Recognition of a DUF4258 domain-containing protein by a minibinder

The site on this DUF4258 domain-containing protein posed a mixed chemical problem. A strand edge offered backbone hydrogen bonds, while the neighboring helices and loops set nonpolar side chains among charged ones. A partner had to cover this surface while compensating polar groups for the water they lost.

Target sequence: MPDRVVELLLTEAALDKLGARGISADEVAELLRNAYAVVRNPRAPTPGSRRLLIGRTNGGRCLTLVIEQTVEPTTWLTITGWESTEIERKLLSDR

Starting minibinder, 82 residues: DPPYRAIIYEPGLSPEERARRGERLLEEILRVRVRAIGGPISEEEARELLRHAERLAADLARAGFPMPSGSAARVLLRVLRR

Predicted starting complex, target first:
């Protein structure tokens, strides 16, 4: 399966950005335990190393993270994130 | 299926504690990769694994787990001895 996420590294910089938006490290960890979608940019001529991970917290919040693939294909860095838009929520539902 | 996990930056760790955690993470990831190869590792494959390990160590450093010079090689040798 493409774009499998086994490890998600949550950096200090990412935690600061997420914290400024009211998103906690625990909520990010919850996304991996619940149903989530990994979305490529379909408009890019060649997919880069970045994806969107869209998932729900245990409390039902839908969050979108920008994740970047490391040299290890199943290990990703969290770059930033936000509460999902309506379009992003639909992408999770349609998965 | 491998376990899914979030690996969260921990503020307040000393540089030594960050390095130890970086080495543990590197070792865990490399063991999965080496196990997936499943057979004897050729000299050329070992060199490729070393380059991979060095790049992964750089990614872990960006994640807040910088390691001393030589850590990738030392960890890979430990993984390959099994």
């Amino acid at each position: 399966m493409p774009d499998r996420v086994v490890e998600l590294l949550l950096t200090e910089a990412a935690l600061d950005k997420l914290g400024a938006r009211g998103i906690s490290a625990d909520e990010v960890a919850e996304l991996l335990r619940n149903a989530y979608a990994v979305v490529r940019n379909p408009r890019a001529p060649t997919p880069g190393s970045r994806r969107l991970l869209i998932g729900r917290t245990n409390g039902g919040r839908c969050l979108t993270l920008v994740i970047e693939q490391t040299v290890e294909p199943t290990t990703w860095l969290t770059i930033t994130g936000w509460e999902s838009t309506e379009i992003e929520r639909k992408l999770l539902s349609d998965r | 299926d491998p376990p899914y996990r979030a690996i969260i930056y921990e503020p307040g760790l000393s540089p030594e504690e960050r390095a130890r955690r970086g080495e543990r993470l590197l070792e865990e990831i490399l063991r999965v990769r080496v196990r997936a190869i499943g057979g004897p590792i050729s000299e050329e494959e070992a060199r490729e694994l070393l380059r991979h390990a060095e790049r992964l160590a750089a990614d872990l450093a960006r994640a807040g787990f910088p390691m001393p010079s030589g850590s990738a090689a030392r960890v890979l040798l430990r993984v390959l001895r099994r």

The binder laid a strand along that edge and brought two helices against the adjoining surface. Every structure and binding outcome described here was computed rather than measured.

(1) H52A removed a histidine in the binder's second helix that lay against target V71 and hydrogen-bonded to E72. The variant's predicted grip was looser than that of the starting design, which remained the current lead. No reliable bound arrangement emerged, but alanine presumably lacked both the reach and the polar group to engage this target loop.

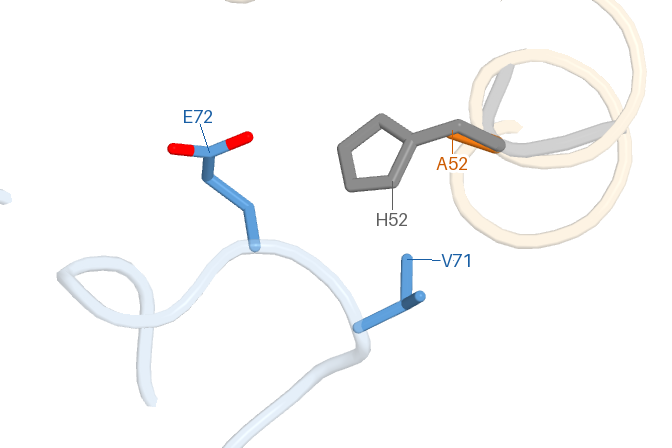
H52A is overlaid on the earlier design's pose near target V71 and E72, with the old side chain gray, the new one orange and target residues blue. Each close-up shows one of several predicted models, with close polar atoms joined by dashes; the text counts only contacts that most of the models share.

(2) Y9D replaced the tyrosine just beyond the binder's strand, which paired its backbone with target L10, rested on T11 and E12, and hydrogen-bonded to E12. Computed against the current lead, the outcome was negative for binding. The variant could not be placed with confidence, although aspartate plausibly sacrificed ring packing and repelled E12.

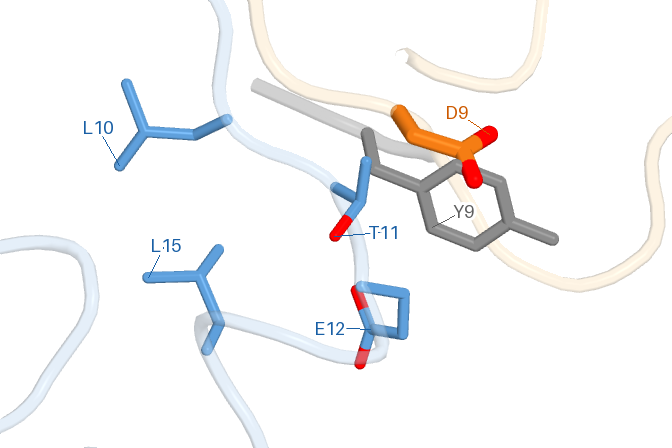
Y9D is shown with target L10, T11, E12 and L15.

(3) R55D reversed the charge of a second-helix residue that leaned on target V71. When binding was examined, the prediction was a loss relative to the current lead. The new contacts were uncertain, but a short carboxylate would probably cover valine poorly and be unwelcome near target E72.

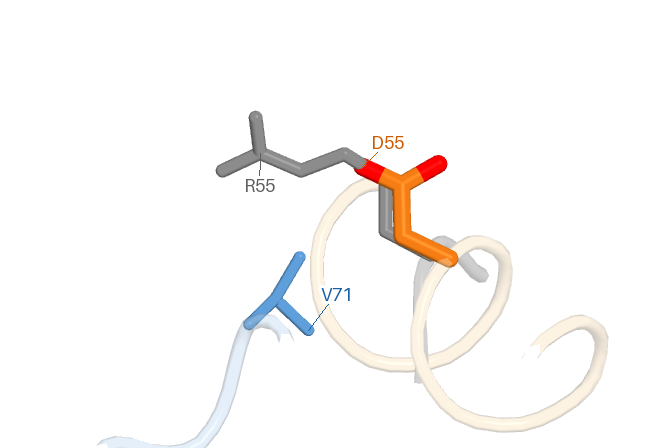
R55D is shown beside target V71.

(4) V32R changed a first-helix valine that had no persistent contact with the target. Modelled in complex, the variant was seemingly a stronger binder, and it became the current lead. The arginine reached target V6, formed a salt bridge with E7 and hydrogen-bonded to T74, while binder I29 also met E7. Its length and charge apparently outweighed the loss of binder R5's salt bridge to E7 and binder L60's contact with target L9.

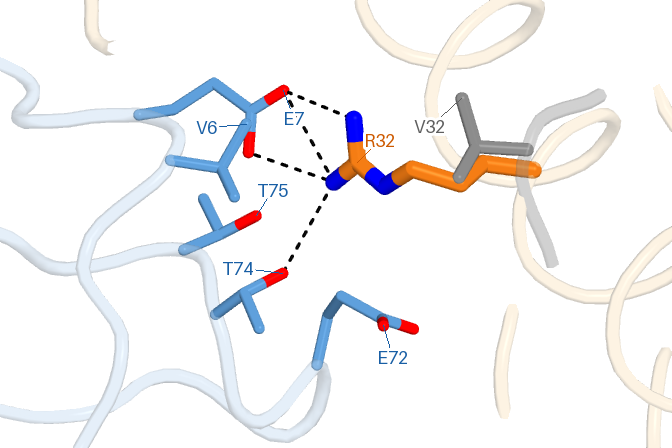
V32R is shown among target V6, E7, E72, T74 and T75.

(5) R5L altered a binder strand residue whose backbone hydrogen-bonded to target V6 and L8. The expected hold on the target was looser than before. Leucine lay against target E7 and kept the pairing with V6, but not with L8. Removing a positive charge beside E7 may have been costly even without a steady salt bridge.

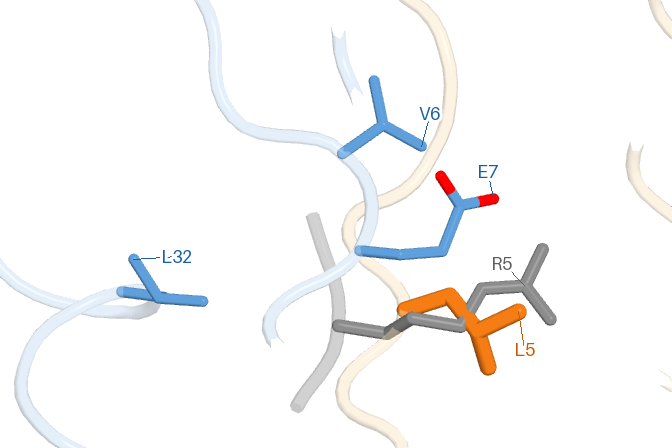
R5L is shown with target V6, E7 and L32.

(6) A6V enlarged a binder strand residue that touched target A29. Against the current lead, the computed outcome was strongly positive for binding, and the mutation was carried forward. Valine contacted target L32 as well as A29, and binder L60 returned to target L9. The branched side chain, well suited to a strand, probably filled nonpolar space that alanine had left open.

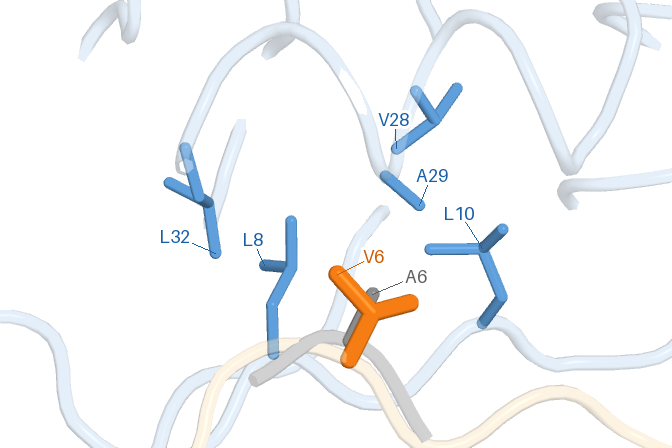
A6V is shown among target L8, L10, V28, A29 and L32.

(7) Y4P replaced a tyrosine in the loop before the binder's strand that only grazed target V5 and V6. Predicted binding showed a gain over the current lead, and this variant took its place. Proline settled on target L32, binder P2 met target V6, and binder V6 reached target V28, although binder I7 left target E7. The compact ring may have both fitted the nonpolar surface and stiffened the approach to the strand.

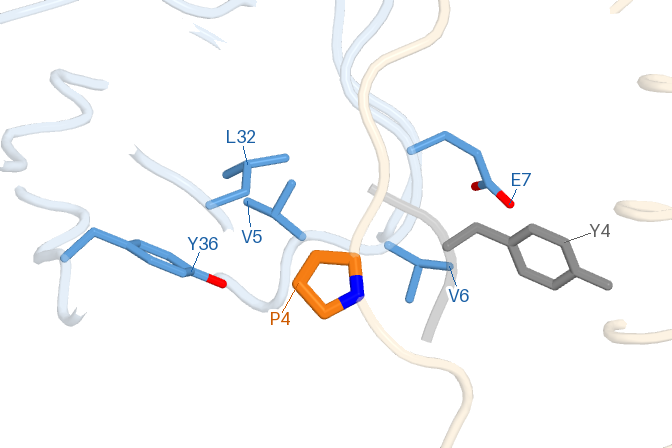
Y4P is shown with target V5, V6, E7, L32 and Y36.

(8) R5V removed the strand arginine, which in the current lead paired with target V6 and L8 and again formed a salt bridge with E7. In the modelled complex, the variant appeared to be a weaker binder. Valine preserved the backbone pairing and touched E7, suggesting that nonpolar contact was a poor substitute for charge complementarity.

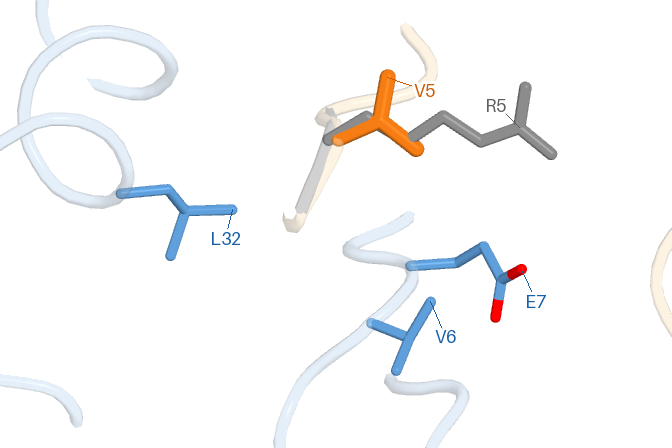
R5V is shown near target V6, E7 and L32.

(9) A63F put an aromatic ring in the second helix, where alanine rested on target L9. The predicted grip was far looser than before. Phenylalanine touched target L9, T11 and L77, and binder L56 gained target V71, but binder L60 lost L9. Despite the added contacts, its bulk may have disturbed the seating of the helix.

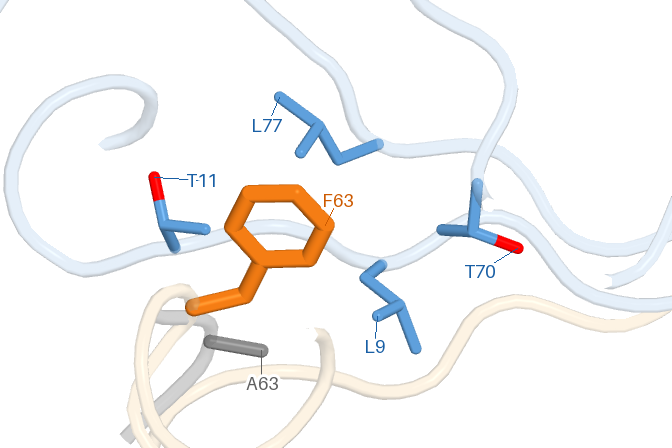
A63F is shown with target L9, T11, T70 and L77.

(10) R5T substituted a small polar residue for the strand arginine that paired with target V6 and L8 and bridged to E7. The computed comparison with the current lead was negative for binding. Backbone pairing survived without the salt bridge. Binder P4 gained target V5, V6 and Y36, but binder P2 left target V6, and binder V6 left target L8 and L10. Like leucine and valine, threonine probably suffered for lacking a positive charge.

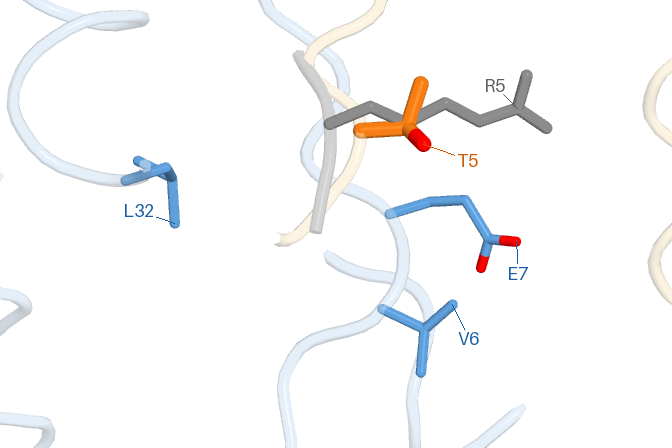
R5T is shown alongside target V6, E7 and L32.

(11) D59E lengthened an acidic second-helix residue lying against target T70. For binding, the predicted result was approximate parity with the current lead, which was retained. Glutamate kept T70, touched target V71 and hydrogen-bonded to its backbone, while binder R62 lost a salt bridge to target E68. The gains and the loss may have cancelled.

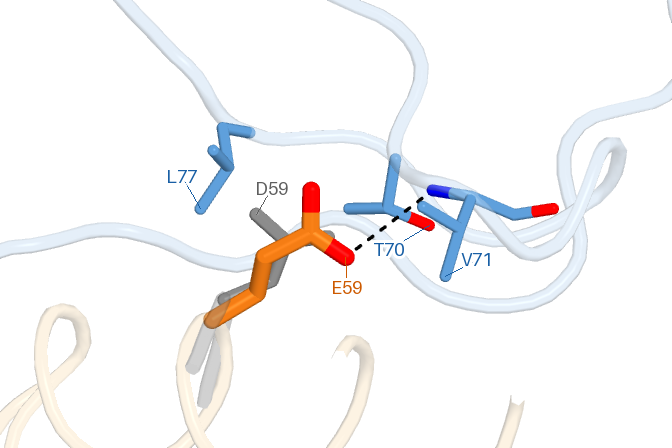
D59E is shown with target T70, V71 and L77.

(12) I8A trimmed a binder strand residue that contacted target A25. Modelled with the target, the variant seemed little different as a binder, and it was not adopted. Alanine touched target L10 instead and binder I7 regained target E7, while binder Y9 and R62 lost target L15 and E68, respectively. A large side chain was apparently dispensable here.

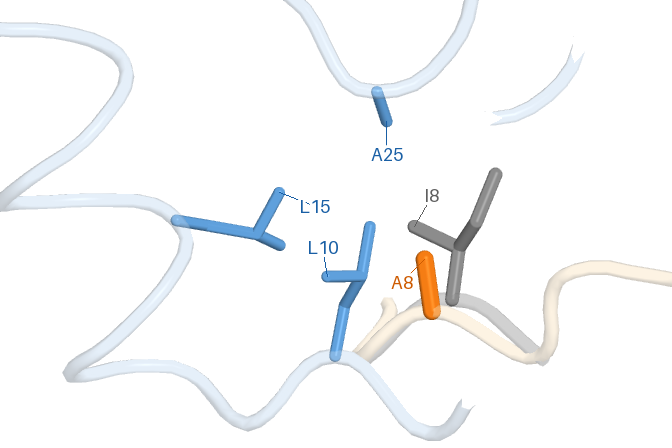
I8A is shown near target L10, L15 and A25.

(13) R33Y exchanged a first-helix arginine that formed a salt bridge with target E72. The modelled hold on the target was much looser than before. Tyrosine scarcely brushed E72, and binder H52 stopped packing against that glutamate, although binder P4 gained target V6. The arginine had probably both balanced the charge of E72 and helped to position it.

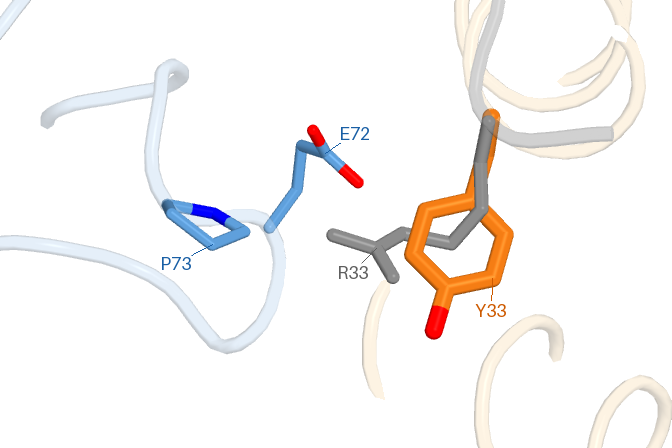
R33Y is shown beside target E72 and P73.

(14) A63P introduced proline at the second-helix alanine that touched target L9. Computed against the current lead, the effect on binding was strongly negative. Proline contacted target L9, T11 and L77, but among other shifts, binder L60, V6 and Y9 lost target L9, L8 and L15, respectively. Like phenylalanine, it may have crowded a close approach, and its missing amide hydrogen could also have strained the helix.

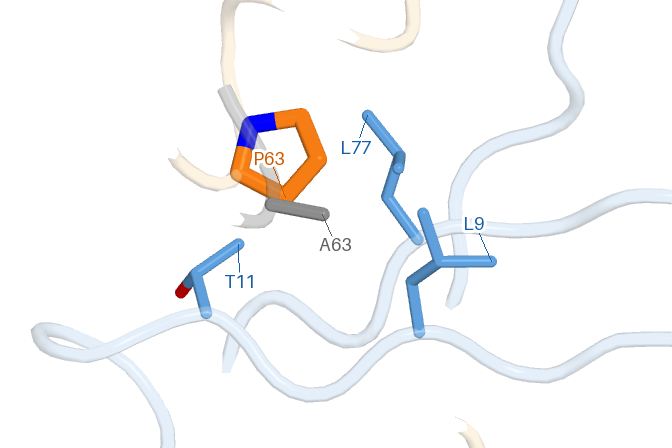
A63P is shown with target L9, T11 and L77.

(15) D1G removed the binder's N-terminal side chain, which formed a salt bridge with target R4. Predicted binding was about level with the current lead, so aspartate stayed. Glycine hardly met R4, but binder P2 gained a backbone hydrogen bond to it. An ion pair at a presumably mobile chain end may have been worth little, or easily replaced.

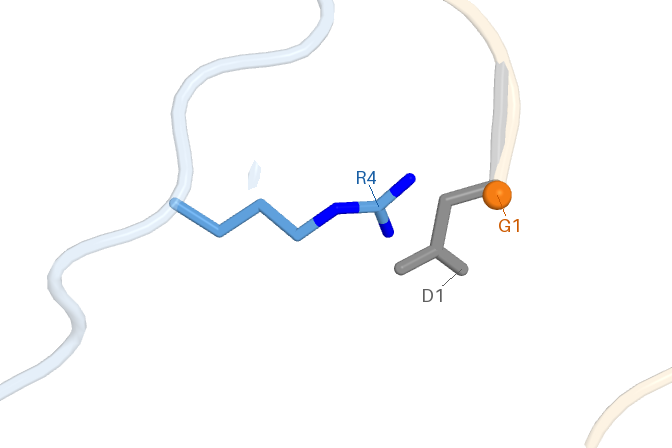
D1G is shown beside target R4.

(16) Y9K replaced the loop tyrosine that paired with the backbone of target L10 and covered T11, E12 and L15. The modelled variant was seemingly a far weaker binder. Lysine formed a salt bridge with E12 but gave up the backbone pairing and the packing. Scattered contacts appeared elsewhere, while binder R62 lost target E68. Since aspartate had also fared worse, the ring's fit probably mattered more than either charge.

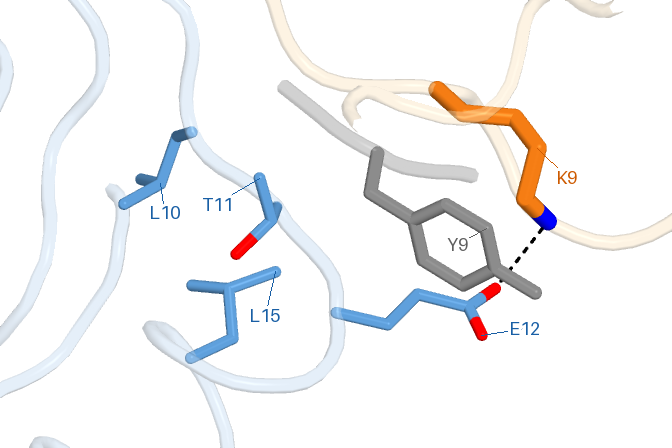
Y9K is shown among target L10, T11, E12 and L15.

The best design combined V32R, A6V and Y4P. It ranked far above the start in predicted binding, and its interface was modelled with confidence.

Final sequence: DPPPRVIIYEPGLSPEERARRGERLLEEILRRRVRAIGGPISEEEARELLRHAERLAADLARAGFPMPSGSAARVLLRVLRR

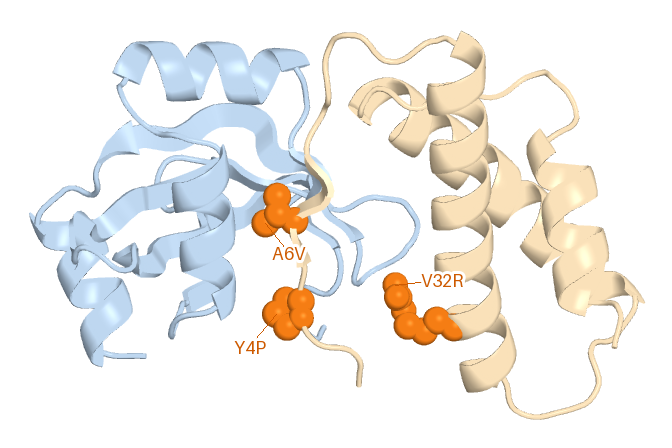
The whole final complex is shown with the target pale blue, the binder pale orange and the side chains that differ from the start as orange spheres.

The predictions favored a binder whose residues 5, 7 and 9 paired with the backbone of target V6, L8 and L10. Around that pairing they preferred compact nonpolar residues facing target L32, namely proline at binder position 4 and valine at 6, with tyrosine at 9 covering target T11, E12 and L15. They also favored arginines at binder positions 5 and 32 for target E7, arginine at 33 and histidine at 52 for target E72, and a small alanine at 63 against target L9. Binder positions 1, 8 and 59 tolerated the mutations tried. The changes to avoid, on these predictions, were neutral replacements at 5 or 33, truncation at 52, an acid at 55, either charge at 9, and bulk or proline at 63.